# Fitting a helical minibinder to a CHAD domain-containing protein

A protein surface that mixes greasy side chains with charged ones poses a double problem: a partner must cover the nonpolar area without stranding a charge away from water. The helices of a CHAD domain-containing protein from Macrostomum lignano offer such a mixture, rich in leucine and arginine. The binder considered here is a helical miniprotein of 82 residues.

Target sequence: MDAGLADSLHRLAADCSAVVALLDRRRRLAASLEAASARLRRARQPSEEADAAKARLAAFHRLNEVTDVARLELLGFRKRWLLALCGRLVDTGEMRIRHARSQVQLLEETIDKLRND

Starting binder: LEEEFNDIFIEPIEILSSAAKKLAKIKKKNPDNKDVVKLAKKMAELLEAEAKDLTKSFKDYLNDDAKKAVKKFEKIYKKAMG

The predicted pose of the binder on its target:
Amino acid sequence: MDAGLADSLHRLAADCSAVVALLDRRRRLAASLEAASARLRRARQPSEEADAAKARLAAFHRLNEVTDVARLELLGFRKRWLLALCGRLVDTGEMRIRHARSQVQLLEETIDKLRND
Amino acid sequence: LEEEFNDIFIEPIEILSSAAKKLAKIKKKNPDNKDVVKLAKKMAELLEAEAKDLTKSFKDYLNDDAKKAVKKFEKIYKKAMG
């Protein structure tokens, strides 16, 4: 396995782990926003309401930031995955084609020798 | 986002399914050509390995449509290997 293929496989495995970690983090931030929203709904005093609203706004921004990153990572992952798959298929097919071409070339050379004799 | 993820997941699986269908046709049309049959099976094995890796990596995020796409691929893969 050449260095280019090994790097591609290593990068793909790391990409899957990174995407899953981002999706996991987004789920936790969505739960935090829901918890902050529930806290705001339960607030009875103006100071409690102000604190809860501030916490909800912060959770909302954190969720949006991770969501934006996750979208970019998903699109990048899809592109890199397609390139890696295409490369694997081309390498596999090219190796088989080269072998078949060499066998045909050998046969053609043998036939040419017999005809000229 | 999770809906977007599942659309992004399903597309690769459908590409693998389409490739496996073509490999199955090539094998069926060339049953006595040992080199063609071997190549078609080896390429199908690469497709199945990739589908398994994707499914394992994203197991907790797959919706029913994504799981259905994987099952459809596995049926097509078995035809290509048979």

All structures are predictions, and every outcome is computed from their interfaces rather than measured. Each mutant is compared with the parent sequence, meaning the best design up to that point. Substitutions always refer to the binder.

## E2I/P12A

The E2I/P12A mutant performs on a par with the starting binder in silico. Both substitutions lie in the first helix, where removing a proline might be expected to steady the backbone. Neither sequence docks in a reliable orientation, however, so no contacts can be interpreted, and the parent stays.

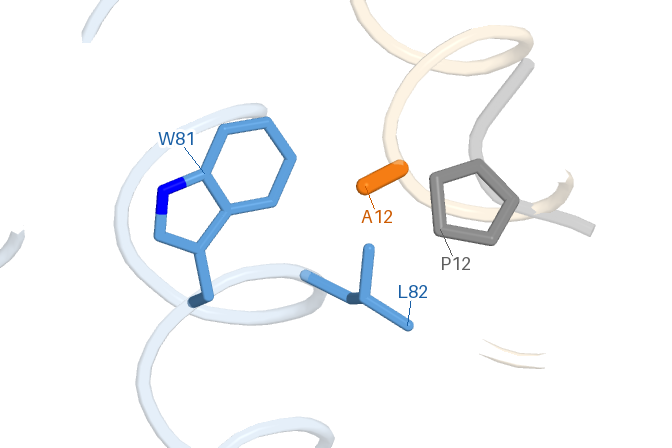
P12A near target Trp81 and Leu82, with the old side chain in gray, the new one in orange and target residues in blue. Throughout, dashed lines are the polar contacts of just the one model drawn; the text counts only contacts that most of the models share.

## E11S/F58W

Combining E11S in the first helix with F58W in the second gives a mutant that underperforms in silico. One substitution removes a charge and the other enlarges an aromatic ring. With the docking still uncertain, the loss has no structural explanation, and both are dropped.

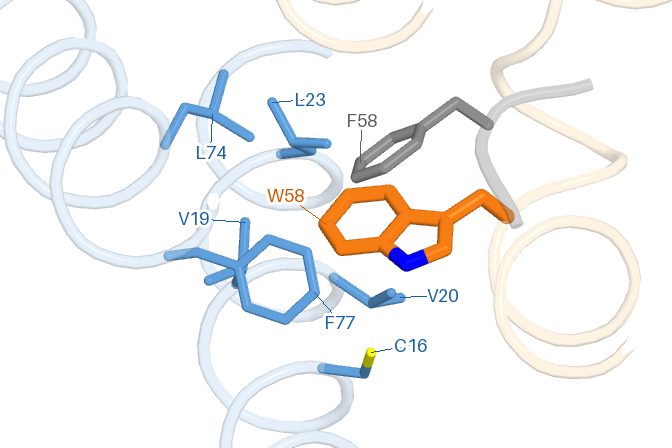
F58W with target Cys16, Val19, Val20, Leu23, Leu74 and Phe77.

## L1F/E3D

L1F/E3D outperforms the parent in silico. A defined binding mode now appears, with the binder's N-terminal Phe1 resting against target Leu23, Arg26, Thr67, Ala70, Arg71 and Leu74. A flat ring suits this patch, since it can cover both the leucines and the aliphatic stems of the arginines. Binder Asp3 makes no lasting contact, so the ring is the likelier cause, although it is not tested alone. Both substitutions are carried forward.

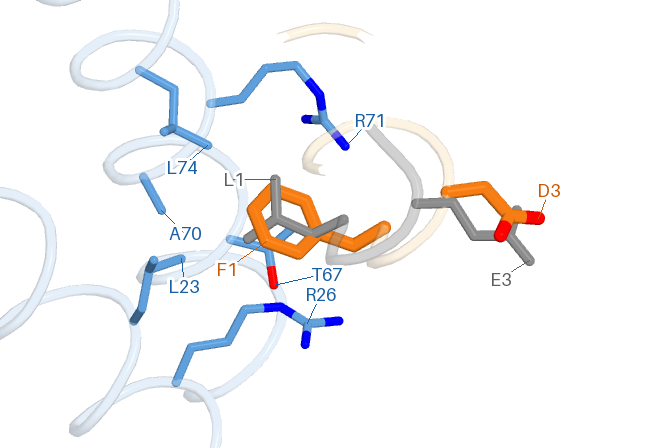
L1F and E3D with target Leu23, Arg26, Thr67, Ala70, Arg71 and Leu74.

## D53I

The single substitution D53I outperforms the parent by a wide margin in silico. In the binder's second helix, Asp53 has no persistent partner, whereas Ile53 nestles against target Leu9, Leu12 and Ala13. These nonpolar residues offer a carboxylate nothing in return for lost hydration, so a branched hydrocarbon is plausibly a much better match. Binder Leu46 also reaches target Leu9, and binder Ile15 meets target Trp81. This mutant becomes the parent.

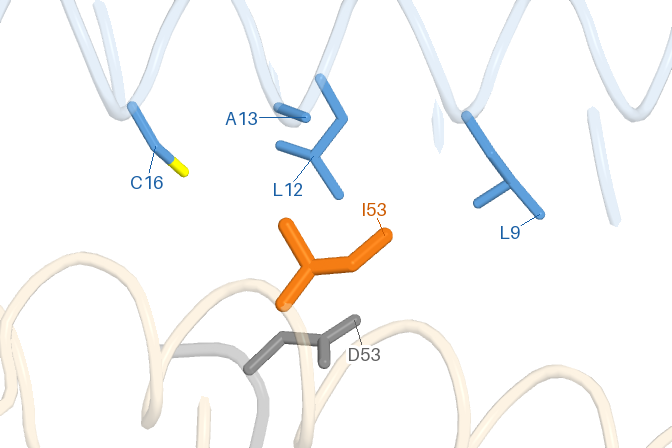
D53I with target Leu9, Leu12, Ala13 and Cys16.

## E2R/E50Q

E2R/E50Q underperforms severely in silico. Binder Glu2 forms a salt bridge with target Arg27, but an arginine in its place finds no steady partner. In the second helix, binder Gln50 preserves the glutamate's hydrogen bond to target Trp81 and its contact with Leu85, while giving up the salt bridge to Arg88. Making the binder more positive opposite these arginines probably contributes to the loss, though the two effects cannot be separated. Neither substitution is kept.

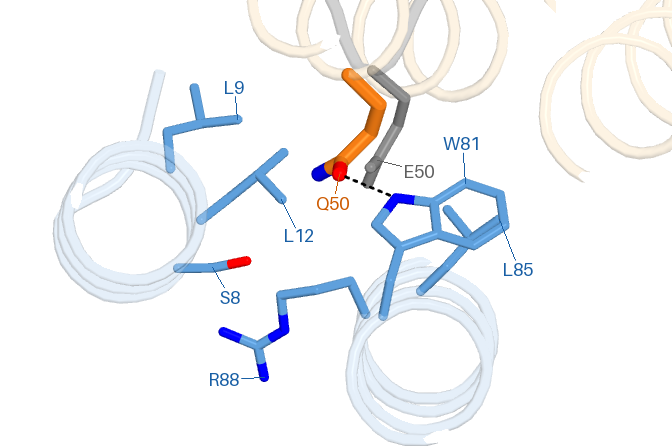
E50Q with target Ser8, Leu9, Leu12, Trp81, Leu85 and Arg88.

## I8G/P12M

With I8G/P12M, the mutant outperforms its parent in silico. Binder Gly8 gives up the isoleucine's contacts with target Leu74 and Leu75 and only grazes Arg78. One helical turn along, binder Met12 retains the proline's contacts with target Arg78 and Trp81 and extends to Phe77. Methionine's flexible thioether fits well against aromatic rings, and replacing proline restores a backbone hydrogen-bond donor. Either substitution, or their combination, could account for the gain, and both enter the parent sequence.

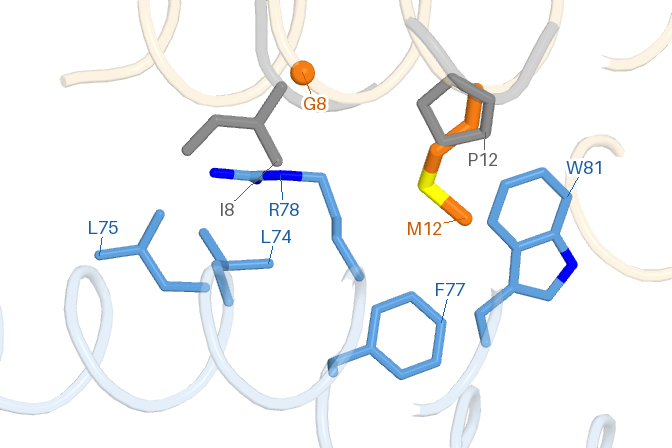
P12M and I8G with target Leu74, Leu75, Phe77, Arg78 and Trp81.

## E50D

E50D leaves performance in silico essentially unchanged. The shorter acid at binder position 50 still hydrogen-bonds to target Trp81 and pairs with Arg88, but no longer touches Leu85. With the polar interactions intact, the extra methylene group appears dispensable. The parent retains glutamate.

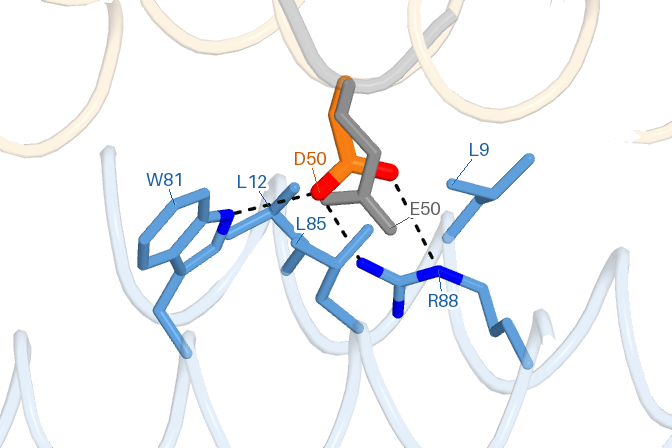
E50D with target Leu9, Leu12, Trp81, Leu85 and Arg88.

## S57A

The S57A mutant roughly matches the parent in silico. Serine and alanine at this position in the binder's second helix both lie against target Cys16, suggesting that the hydroxyl adds little. Serine stays. Binder Glu2 switches from target Arg26 to Arg27, an exchange that recurs across mutants regardless of outcome.

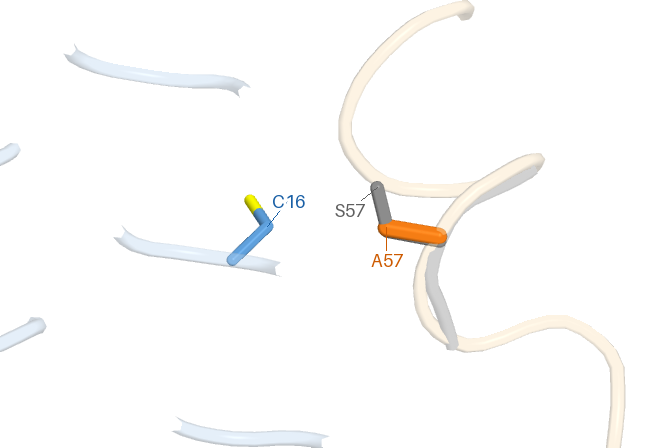
S57A beside target Cys16.

## L16Y/F58H

L16Y/F58H heavily underperforms the parent in silico. Binder Phe58 spans a nonpolar patch formed by target Cys16, Val19, Val20, Leu23 and Phe77, of which the smaller, more polar histidine reaches only Cys16. In the first helix, binder Tyr16 stays against target Leu85 but trades the leucine's nonpolar contact with Trp81 for a hydrogen bond. Uncovering the patch is a likely cause, though the tyrosine may share responsibility. The pair is discarded.

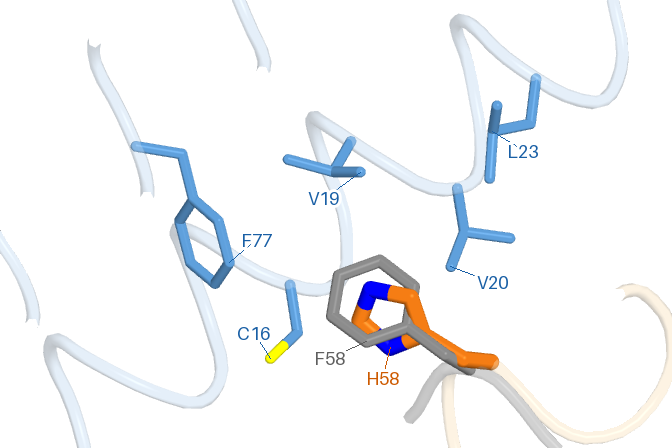
F58H with target Cys16, Val19, Val20, Leu23 and Phe77.

## L16M/M43E

In silico, L16M/M43E underperforms the parent. Binder Met16 keeps the contact with target Trp81 but loses Leu85. Binder Glu43, in the second helix, remains beside target Leu89 and trades the methionine's contact with Thr92 for a salt bridge to Arg88. The whole binder shifts, and its Asp35 and Leu39 both part from target Arg96. The new ion pair apparently fails to repay these losses, and the parent stands.

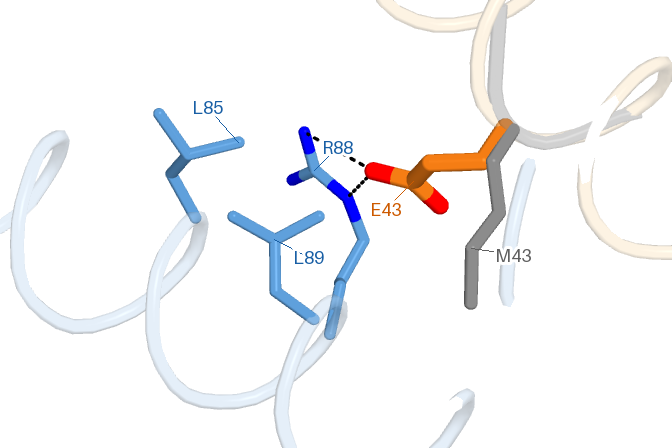
M43E with target Leu85, Arg88 and Leu89, the old binder being laid onto the new pose.

## F1N/E50A

The F1N/E50A mutant underperforms by a large margin in silico. Where binder Phe1 covers a broad patch, the small, polar asparagine merely brushes target Arg26 and Thr67. Binder Ala50 touches target Trp81 and Leu85 but can form neither the hydrogen bond nor the salt bridge of glutamate. Two separate regions are thus disturbed at once, and the loss cannot be divided between them. Both substitutions are rejected.

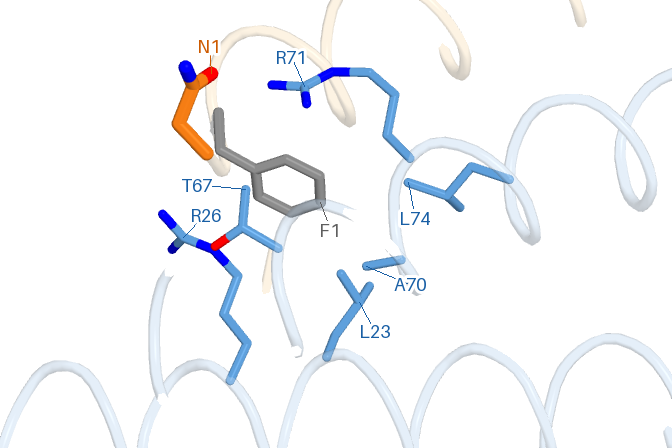
F1N with target Leu23, Arg26, Thr67, Ala70, Arg71 and Leu74.

## E4P/M12S

E4P/M12S is about level with the parent in silico. Binder Pro4 forfeits the glutamate's salt bridge with target Arg71, and binder Ser12 touches Trp81 but no longer Phe77 or Arg78. The contacts do not explain why this costs so little, but the result cautions against treating either Glu4 or Met12 as essential. The parent is unchanged.

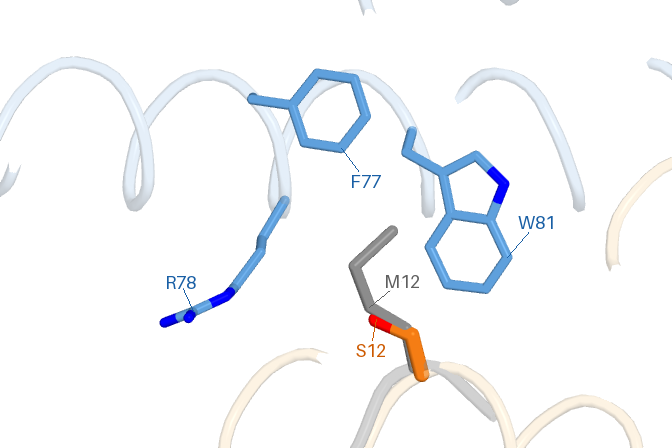
M12S with target Phe77, Arg78 and Trp81.

## S57L/F58L

The adjacent substitutions S57L/F58L underperform in silico. Binder Leu57 adds target Ala13 to the existing contact with Cys16. Binder Leu58, however, only skims target Cys16, Val19 and Val20, and misses Leu23 and Phe77 entirely. Hydrophobic character alone seems insufficient here, with the phenyl ring's shape and reach probably mattering too, although crowding by Leu57 cannot be excluded. Neither is retained.

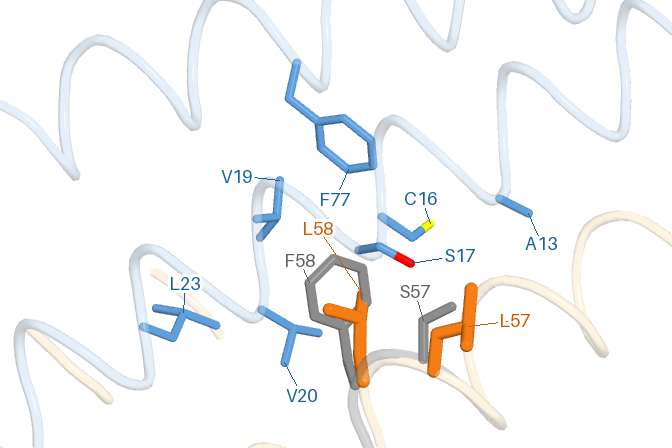
F58L and S57L with target Ala13, Cys16, Ser17, Val19, Val20, Leu23 and Phe77.

## G82S

G82S makes no appreciable difference in silico. Neither glycine nor serine at the binder's C terminus holds a contact with the target, which fits the neutral result. Glycine remains.

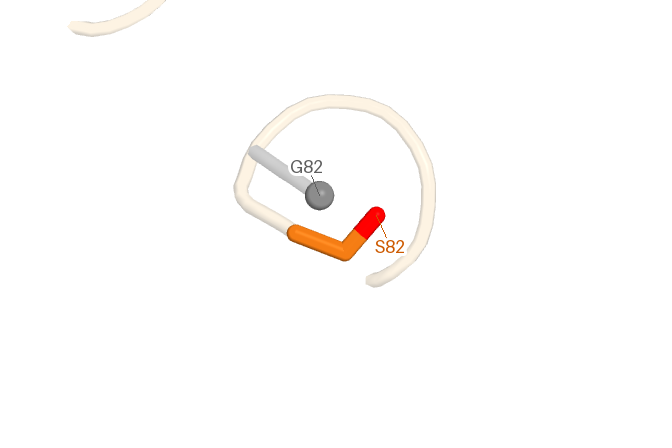
G82S, with no target residue close enough to be drawn.

## M43S/L54I

The M43S/L54I mutant performs much like the parent in silico. Binder Ser43 has only glancing contact with target Leu89 and Thr92, which methionine covers more fully. Binder position 54, also in the second helix, changes partner from target Trp81 to Leu12. Either both positions are tolerant or the effects offset each other, and the parent is kept.

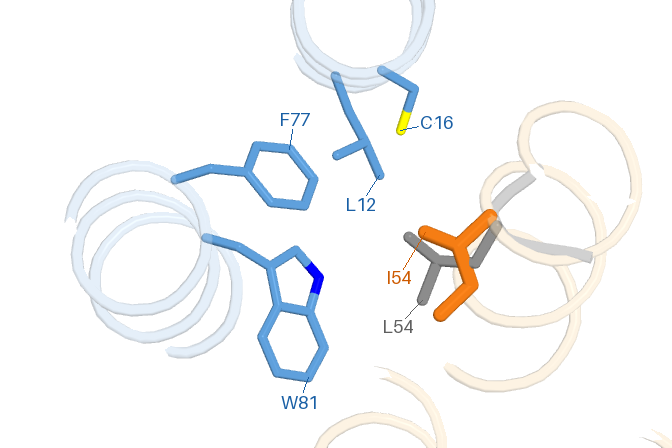
L54I with target Leu12, Cys16, Phe77 and Trp81.

## L46I

L46I is likewise neutral in silico. Binder Leu46 lies against target Leu9, Arg88 and Leu89, while its isomer keeps Leu89 and turns toward Leu5 and Thr92. Exchanging one largely nonpolar set of neighbours for another seems to cost nothing. The substitution is not adopted.

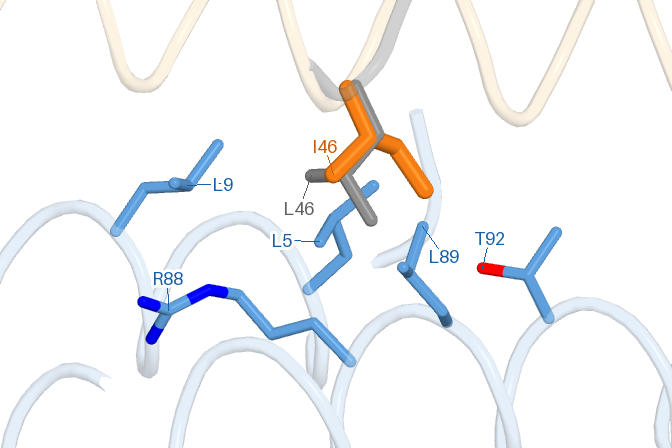
L46I with target Leu5, Leu9, Arg88, Leu89 and Thr92.

## M12W/E50Y

M12W/E50Y neither outperforms nor underperforms the parent in silico. Binder Trp12 adds target Leu74 to the methionine's partners. Binder Tyr50 loses the salt bridge to target Arg88 and the hydrogen bond to Trp81, but hydrogen-bonds to Ser8 and lies against Leu9, Leu12, Trp81 and Leu85. Broader nonpolar contact may compensate for the missing charge, so an acid at position 50 is not obligatory in this combination. The parent again stays.

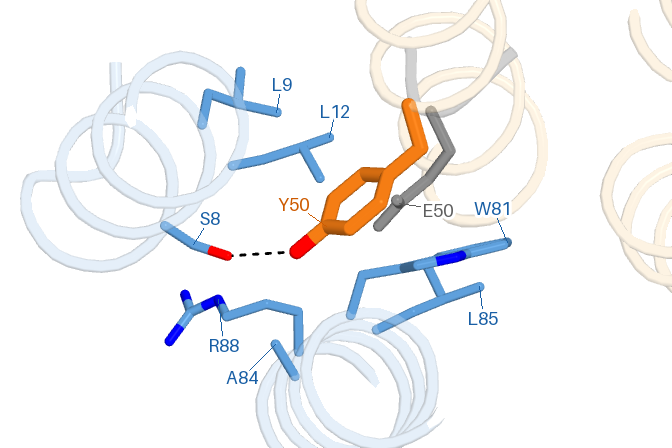
E50Y with target Ser8, Leu9, Leu12, Trp81, Ala84, Leu85 and Arg88.

## The resulting complex

The best design carries L1F/E3D/I8G/P12M/D53I. It far outperforms the starting binder in silico, and its interface is predicted with confidence.

Final binder: FEDEFNDGFIEMIEILSSAAKKLAKIKKKNPDNKDVVKLAKKMAELLEAEAKILTKSFKDYLNDDAKKAVKKFEKIYKKAMG

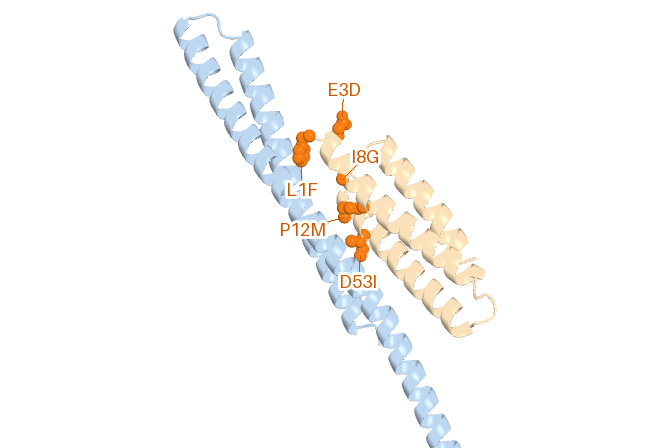
The whole final complex, with the target in pale blue, the binder in pale orange and side chains that differ from the start as orange spheres.

## What this target asks of a binder

The predictions favor well-fitted nonpolar side chains across the target's helical face. The clearest case is isoleucine at binder position 53, against target Leu9, Leu12 and Ala13, the only gain isolated by a single substitution. Phenylalanine is favored at binder position 1, by target Leu23 and Leu74, and at position 58, over target Val19, Val20 and Phe77. Leucine at binder position 16 suits target Trp81 and Leu85. Evidence for these last three positions comes from paired substitutions.

Around this core, the modelled interface sets binder Glu2, Glu4, Asp35 and Glu50 against target Arg26, Arg71, Arg96 and Arg88, respectively, though not every salt bridge is needed. Position 50 accepts either acid or, alongside Trp12, a tyrosine. Binder Phe5 covers target Leu23 and Leu74, and binder Tyr61 hydrogen-bonds to target Asp24, but neither is varied. Binder positions 12, 43, 46 and 54 allow some latitude, and either serine or alanine serves at 57.

The predictions argue against an acid at binder position 53, a small polar residue at 1, replacing the phenyl ring at 58, and adding positive charge opposite the target's arginines.